The target was the ubiquitin-like domain of the probable very-long-chain enoyl-CoA reductase art-1 from Caenorhabditis elegans.

Target sequence: VYDAKRTDNLIITLEGISGSETIKAIKKRIAQKKLKLTEERQALRVEPKGKPLADDQKLSDLGLSSQKAVLYVRDLGPQ

Starting nanobody, numbered sequentially: DVQLVESGGGLVQPGGSLRLSCAASGRTSSIEVMGWFRQAPGKAREFVVAIFSDGTTVDAVSLEGRFTISRDNAKNTVYLQINSLRPEDTAVYYCASILARGGFRIDSEGGFDYWGQGTLVTVSS

This is the structural model for those sequences.
């Protein structure tokens, strides 16, 4: 492994969200942050590795029903 | 123009904690993002953490959550709390800002408009 310290993911902490929001809605919120990270480029996870979350999952079902959500975001690159 | 001045660097022991400050002056009402980068000896400058004007924060995953950014809007100041310090955290830490504009990338230095002079953190082993 050439660069073990390179980040494949970012950790985003979003505030003012509700547990009834879906992952799709969260991707839209992230896209609106002017990060040049459109919804289709986002893979969201609750842990650094593993399967990306599905768009129809709700934050409450993932244990993220508080006012803050901490998520790992990988940029999938141009689609 | 925006001026950024870091402070709070110094020598700490492994396992310790340190809090860096970055005071902003000038066109501070136009700032959309403030953040921290660091540059270890012989390495490229790397993203640590940033905070948006609405309180959203973004962290580098590789830093394992040991770095926390906070903001005091009354003082136009952001802070970087560094916990569980390790020798590999030794670096010059830079504050940087993005003024409100179109899209940008916060995980690379090329997206930031203004930079401070840096403050050195040394973790003795």
């Amino acid at each position: 492994v050439y660069d073990a310290k390179r980040t494949d993911n970012l950790i985003i902490t979003l505030e003012g969200i509700s547990g009834s929001e879906t992952i799709k809605a969260i991707k839209k919120r992230i896209a609106q942050k002017k990060l040049k990270l459109t919804e289709e480029r986002q893979a969201l996870r609750v842990e650094p590795k593993g399967k990306p979350l599905a768009d129809d999952q709700k934050l409450s079902d993932l244990g993220l029903s508080s006012q803050k959500a901490v998520l790992y975001v990988r940029d999938l690159g141009p689609q | 123009d925006v001026q950024l001045v870091e402070s709070g660097g110094g020598l700490v022991q492994p396992g310790g904690s340190l809090r860096l400050s970055c005071a902003a002056s000038g066109r501070t009402s136009s700032i959309e993002v403030m953040g921290w980068f660091r540059q270890a000896p012989g390495k490229a400058r790397e993203f640590v953490v940033a905070i948006f004007s609405d309180g959203t924060t973004v962290d580098a995953v590789s830093l394992e959550g040991r770095f926390t950014i906070s903001r005091d809007n009354a003082k136009n100041t952001v802070y970087l709390q560094i916990n569980s310090l390790r020798p590999e955290d030794t670096a010059v830490y830079y504050c940087a800002s993005i003024l409100a504009r179109g899209g940008f990338r916060i995980d690379s230095e090329g997206g930031f408009d203004y930079w401070g002079q840096g403050t050195l953190v040394t973790v003795s082993s």

All structures and binding effects described here came from computation rather than measurement.

## Mutant 1

With tyrosine in place of the nanobody's Phe104 and glutamate in place of Asp107, both in CDR3, predicted affinity rose. Tyr104 kept phenylalanine's packing and backbone hydrogen bond with target Lys34. Asp107 had grazed target Leu10, whereas Glu107 found no stable partner. These contacts did not explain the gain, but the mutant became the incumbent, the best design so far.

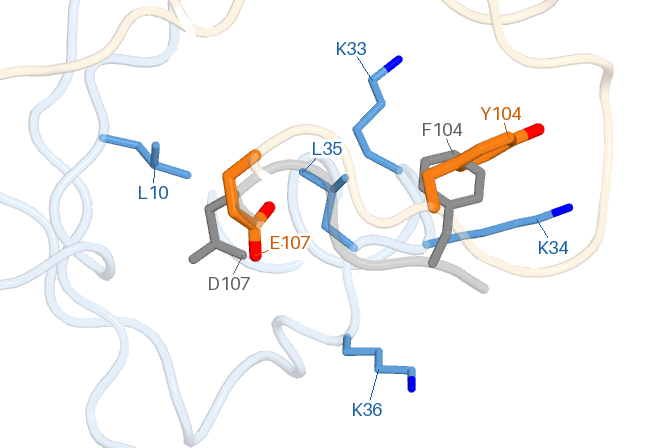
Tyrosine in place of Phe104 and glutamate in place of Asp107 near target Leu10 and Lys34, with old side chains gray, new ones orange and target residues blue. Throughout, dashed lines are the polar contacts of just the one model drawn; a bond that most other predictions lack is treated as absent in the text.

## Mutant 2

Glutamate in place of Asp59, aspartate in place of Gly103 and phenylalanine in place of Tyr104 left predicted affinity about level. In CDR2, Glu59 preserved the backbone bond and packing with target Ile11. Asp103 rested against target Lys36, and Phe104 added a contact with target Leu35. The extra contacts brought no net benefit, and the incumbent stayed.

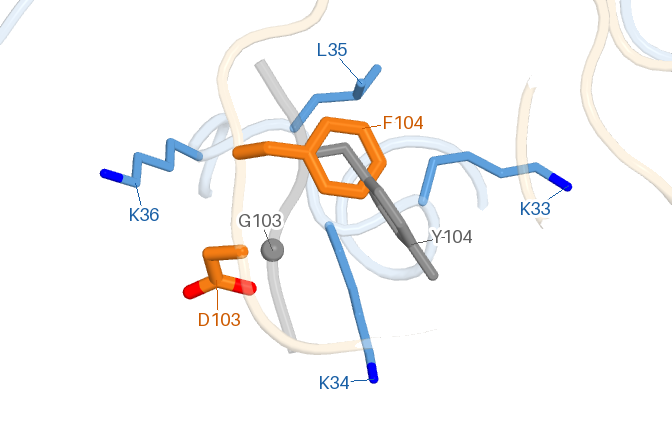
Phenylalanine in place of Tyr104 and aspartate in place of Gly103, beside target Lys34, Leu35 and Lys36.

## Mutant 3

This mutant had leucine in place of both Phe52 and Tyr104. Predicted affinity fell sharply, and no reliable binding pose emerged. The ring of Phe52, in CDR2, had lain against target Lys33 and Leu35, and that of Tyr104 against target Lys34. Aromatic rings offer broad surfaces to lysine's hydrocarbon stem, so losing either may have mattered.

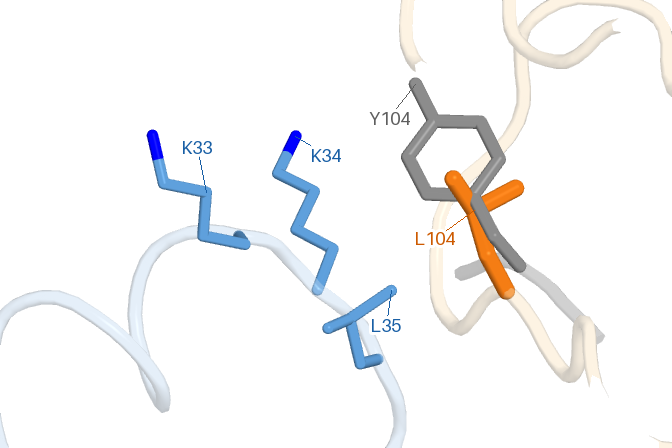
Leucine in place of Tyr104, near target Lys33, Lys34 and Leu35.

## Mutant 4

Alanine in place of Phe52, asparagine in place of Gly55 and glutamate in place of Ile106 caused a large fall in predicted affinity, leaving the pose uncertain. Gly55 had only brushed target Thr13 and Glu15, but Phe52 and Ile106 had both covered target Leu35. Shrinking one and charging the other plausibly deprived that leucine of hydrophobic company.

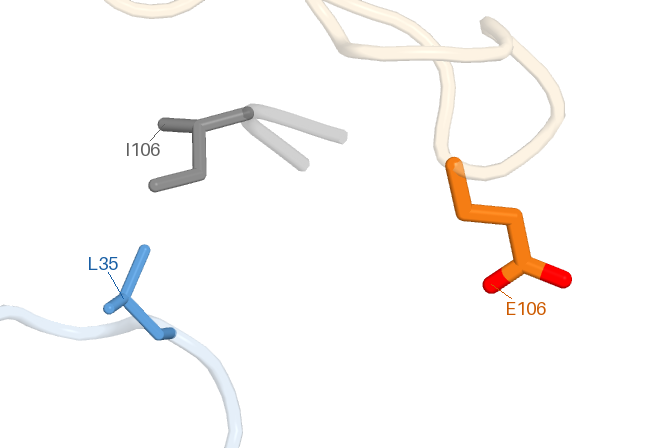
Glutamate in place of Ile106, overlaid on the incumbent's pose beside target Leu35.

## Mutant 5

With leucine in place of Gly102 in CDR3, predicted affinity fell steeply. The glycine had made only a glancing contact with target Lys34, and the mutant had no dependable pose. Glycine fits tight spaces and permits unusual backbone angles, either of which this loop may have needed.

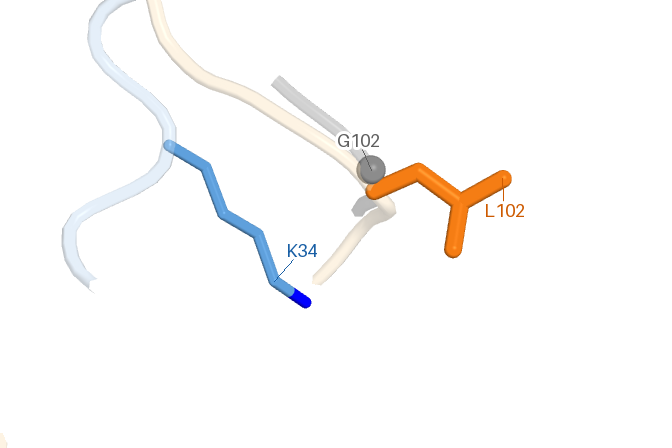
Leucine in place of Gly102, overlaid on the incumbent's pose near target Lys34.

## Mutant 6

Next came glutamine in place of Thr56 and tryptophan in place of Gly102. Predicted affinity fell far, without a settled pose. Thr56, in CDR2, had touched target Leu14 and Lys33 and hydrogen-bonded to the latter. Glutamine may have disturbed that fit, although the result was also consistent with position 102 rejecting bulk.

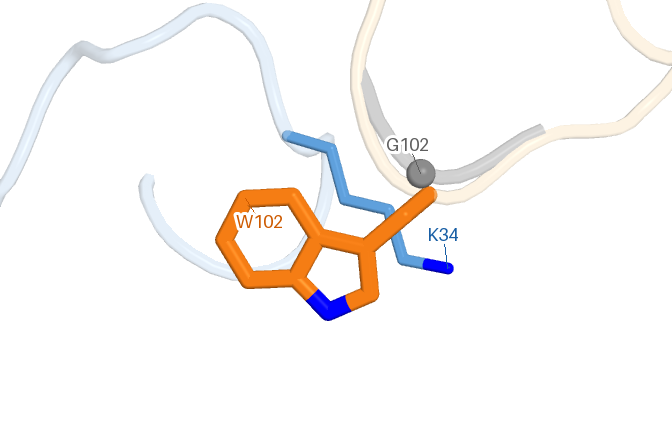
Tryptophan in place of Gly102, overlaid on the incumbent's pose near target Lys34.

## Mutant 7

Alanine in place of Asp59 raised predicted affinity, giving a new incumbent. Position 59 lost its packing against target Ile11 but kept their backbone hydrogen bond, and framework Val61 gained a backbone bond with target Asn9. Removing a charge beside a hydrophobic residue probably eased this pairing of main chains.

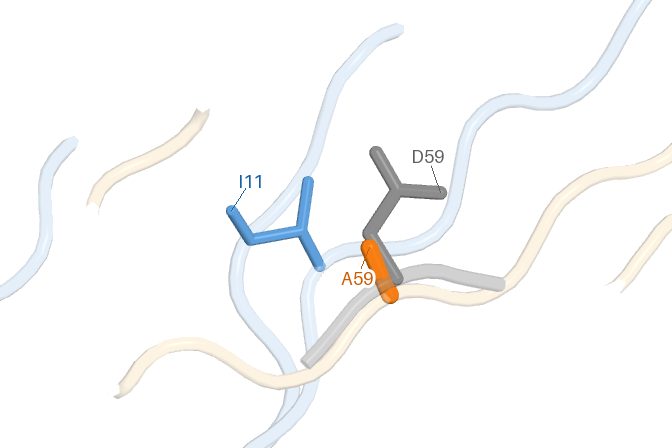
Alanine in place of Asp59, beside target Ile11.

## Mutant 8

With glutamate in place of Asp54 in CDR2, predicted affinity fell markedly. Both acids formed a salt bridge with target Lys33, so the contacts offered no explanation. Preserving a charge pair did not guarantee an equivalent design.

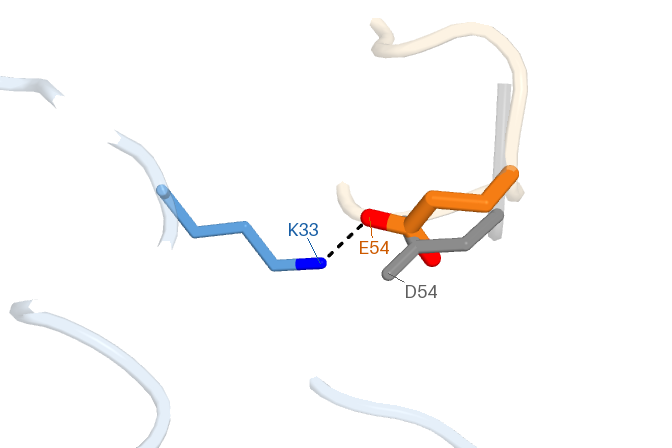
Glutamate in place of Asp54, beside target Lys33.

## Mutant 9

This mutant combined isoleucine in place of Thr57, asparagine in place of Val58, aspartate in place of Ala59 and leucine in place of Tyr104. Predicted affinity fell heavily, and no convincing pose remained. Thr57 had hydrogen-bonded to target Thr13, while Val58 had nestled against target Leu10 and Ile12. Polar asparagine seemed ill suited to that greasy patch, but the restored charge beside target Ile11 and the missing ring at target Lys34 were also suspects.

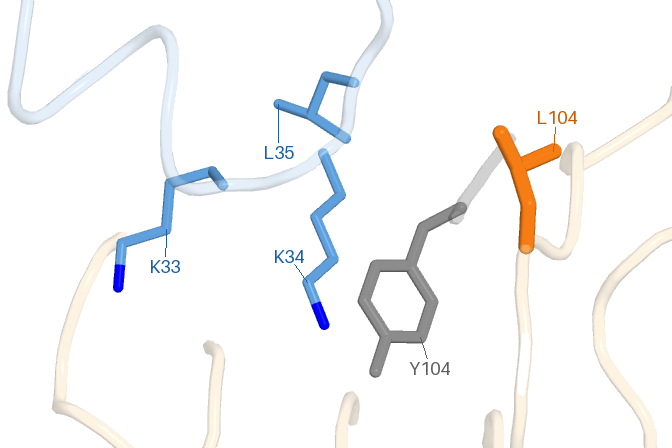
Leucine in place of Tyr104, overlaid on the incumbent's pose near target Lys33, Lys34 and Leu35.

## Mutant 10

Given isoleucine in place of Met34, leucine in place of Phe52 and glutamate in place of Asp54, predicted affinity rose, and this mutant became the incumbent. The binder's position 34, in CDR1, stayed out of the interface. Leu52 kept contact with target Lys33 but released target Leu35, which Tyr104 picked up. Glu54 now packed against target Lys33 as well as forming the salt bridge, while the binder's Glu32 and Arg101 engaged target Lys34. Thr56 and Val61 lost some contact.

Glu54 had been costly alone, so its effect depended on context. The smaller Leu52 perhaps made room for it.

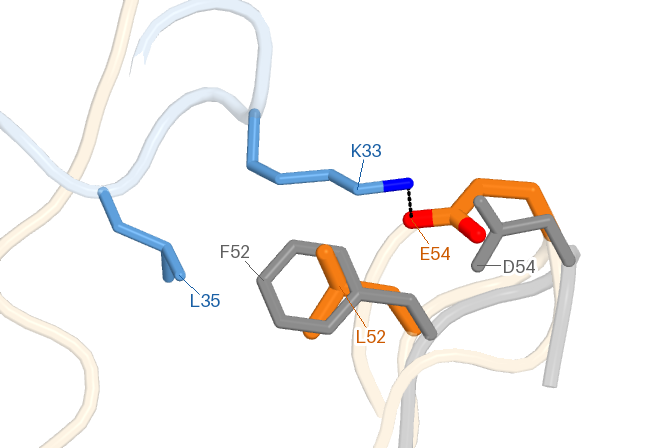
Leucine in place of Phe52 and glutamate in place of Asp54, near target Lys33 and Leu35.

## Mutant 11

Here the mutations were alanine in place of Val33, isoleucine in place of Thr57, proline in place of Ala100 and threonine in place of Ser108. Predicted affinity rose, and all four were carried forward. Only position 57 steadily contacted the target, keeping its backbone bond with target Thr13 while losing threonine's additional hydrogen bond. The contacts left the gain unexplained, though proline might have stiffened CDR3.

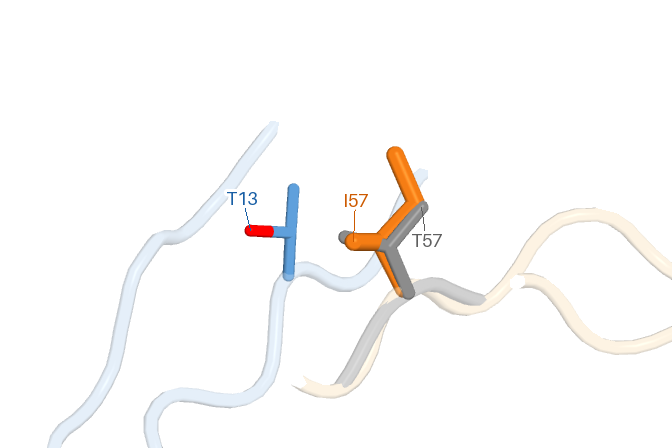
Isoleucine in place of Thr57, beside target Thr13.

## Mutant 12

Valine in place of Glu32, serine in place of Thr56 and leucine in place of both Ile57 and Ile106 produced a steep fall in predicted affinity. No reliable pose was found. Valine could not reproduce Glu32's salt bridge with target Lys34. The other mutations were subtler, but each removed branching near the backbone, possibly loosening contacts with target Lys33, Thr13 and Leu35.

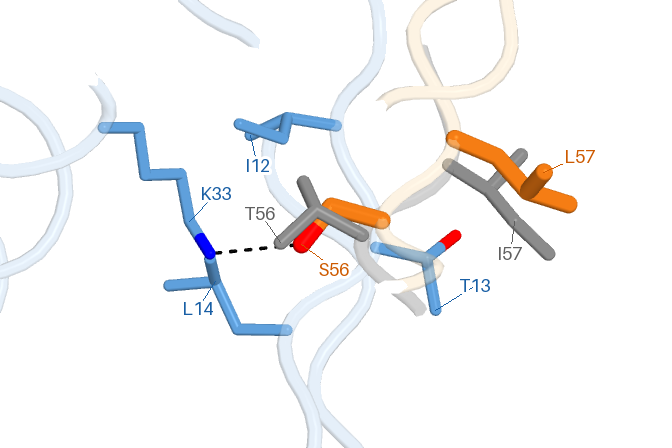
Serine in place of Thr56 and leucine in place of Ile57, near target Thr13 and Lys33.

## Mutant 13

With aspartate in place of Glu107, predicted affinity fell. In this incumbent, Glu107 had come to lie against target Arg6 and form a salt bridge with it. Aspartate merely skimmed target Leu10, and a new contact between framework Phe47 and that leucine did not compensate. The shorter acid apparently lacked the necessary reach.

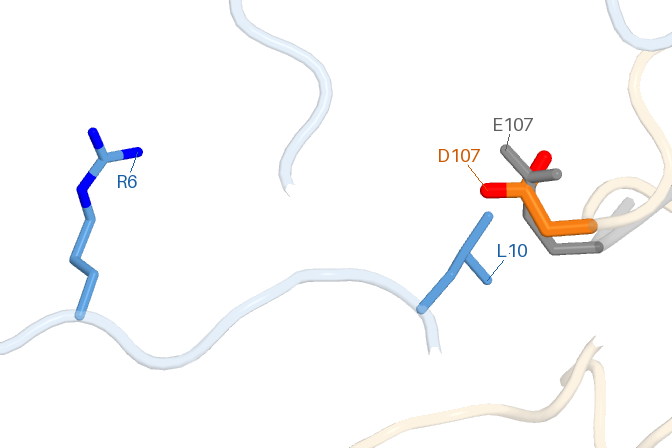
Aspartate in place of Glu107, near target Arg6 and Leu10.

## Mutant 14

Aspartate in place of Ala59 sent predicted affinity far down, with no trustworthy pose. Alanine had made a backbone bond with target Ile11. Earlier designs had accommodated aspartate here, but both single mutations at this position favored alanine, suggesting a cost to holding a charge against that hydrophobic residue.

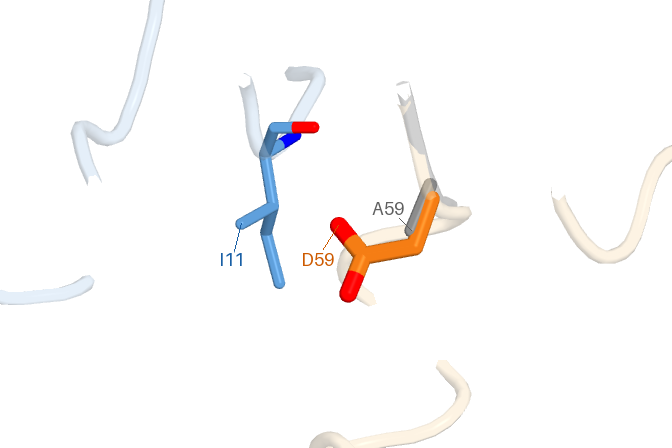
Aspartate in place of Ala59, overlaid on the incumbent's pose beside target Ile11.

## Mutant 15

This mutant carried threonine in place of Ile57, aspartate in place of Ala59, leucine in place of Tyr104 and serine in place of Arg105. Predicted affinity fell sharply, and the pose was unresolved. Despite nearby positive charges, Arg105 had lain against target Arg6 and hydrogen-bonded to the backbone of target Ala4. Serine was probably too short to do likewise, but Asp59 alone could have accounted for the fall.

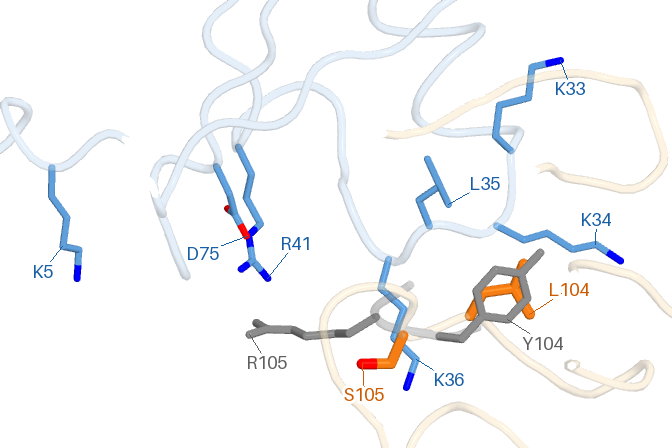
Serine in place of Arg105 and leucine in place of Tyr104, near target Lys34, Leu35 and Arg41.

## Mutant 16

With aspartate in place of both Glu54 and Ala59, threonine in place of Ile57 and leucine in place of Tyr104, predicted affinity fell a long way. CDR2 kept its salt bridge with target Lys33 and its backbone bonds with target Ile11 and Thr13. Leu104, however, only grazed target Lys34 and Lys36, losing tyrosine's backbone bond, and Arg101 and Arg105 lost their hydrogen bonds too. This suggested that the ring helped seat CDR3, although leucine was never tested alone.

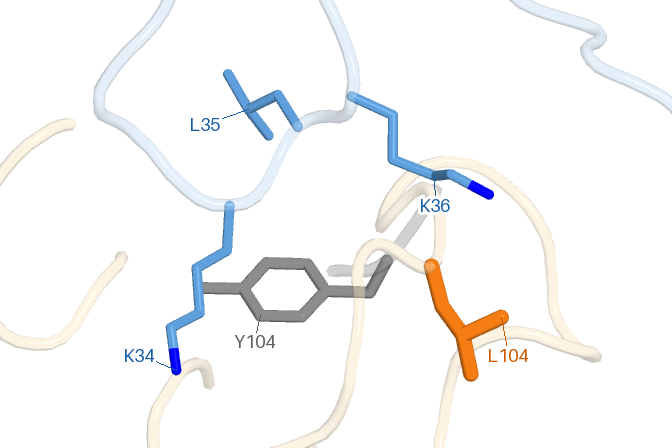
Leucine in place of Tyr104, near target Lys34, Leu35 and Lys36.

## Mutant 17

Threonine in place of Ile57, phenylalanine in place of Tyr104 and tyrosine in place of Arg105 greatly lowered predicted affinity and left the pose in doubt. Thr57 and Phe104 had both made their backbone bonds in earlier designs. Suspicion therefore fell on Tyr105, whose rigid ring may not have matched arginine's flexible reach toward target Ala4 and Arg6.

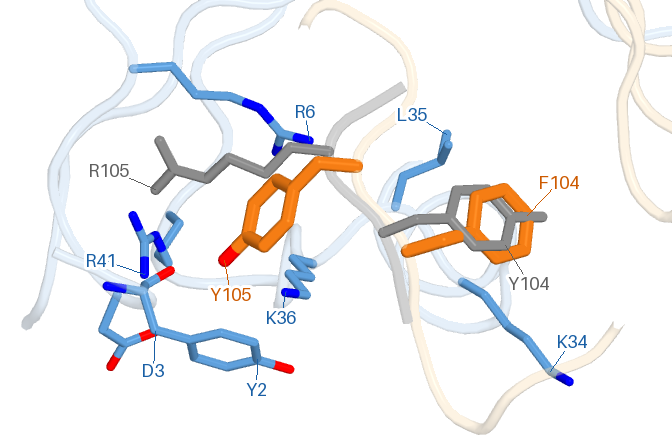
Tyrosine in place of Arg105 and phenylalanine in place of Tyr104, overlaid on the incumbent's pose near target Arg6, Lys34 and Arg41.

## Mutant 18

With serine in place of Arg101, aspartate in place of Gly103 and threonine in place of Ile106, predicted affinity fell steeply. The nanobody shifted, and Asp103 settled against target Lys36. Positions 101 and 104 lost their hydrogen bonds to target Lys34, Thr106 left target Leu35, and Arg105 moved from target Ala4 and Arg6 to target Leu10. The new contacts apparently could not replace CDR3's earlier grip.

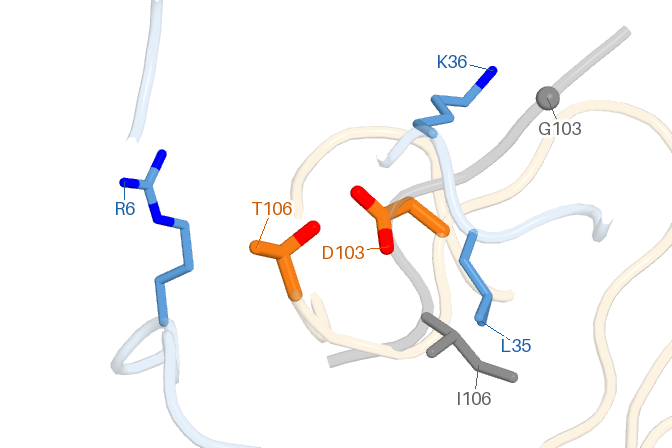
Aspartate in place of Gly103 and threonine in place of Ile106 near target Arg6, Leu35 and Lys36, with the incumbent overlaid on the new pose.

## What the predictions favor

Mutant 11 was the best design, with a confidently modelled interface and predicted affinity far above that of the starting nanobody. It carried Ala33, Ile34, Leu52, Glu54, Ile57, Ala59, Pro100, Tyr104, Glu107 and Thr108.

Final sequence: DVQLVESGGGLVQPGGSLRLSCAASGRTSSIEAIGWFRQAPGKAREFVVAILSEGTIVAAVSLEGRFTISRDNAKNTVYLQINSLRPEDTAVYYCASILPRGGYRIETEGGFDYWGQGTLVTVSS

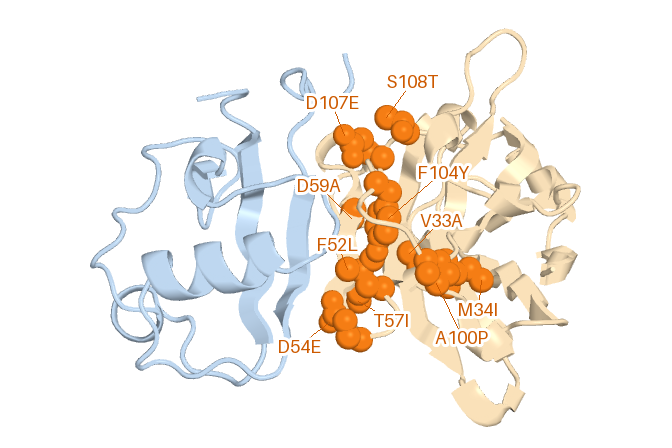
The final complex, with the target pale blue, the nanobody pale orange and side chains that differ from the start as orange spheres.

Along the target's strand from Leu10 to Thr13, the predictions favored backbone pairing through binder positions 57 and 59, with small, uncharged alanine at 59. The binder's Val58 and Val61 supplied hydrophobic cover.

The target's basic loops were met by long acids: the binder's Glu54 at target Lys33, Glu32 at target Lys34 and Glu107 at target Arg6. Glu54 was favored only alongside Leu52 and Ile34. An aromatic ring at binder position 104 and hydrophobic Ile106 covered target Lys34 and Leu35. The binder's Thr56, Arg101 and Arg105 added hydrogen bonds, though their individual worth was not isolated.

The clearest things to avoid in the binder were bulk in place of Gly102 and aspartate at 59 or 107. Evidence from combined mutations also argued against leucine at 104, polar residues at 58 or 106, and replacing Arg105.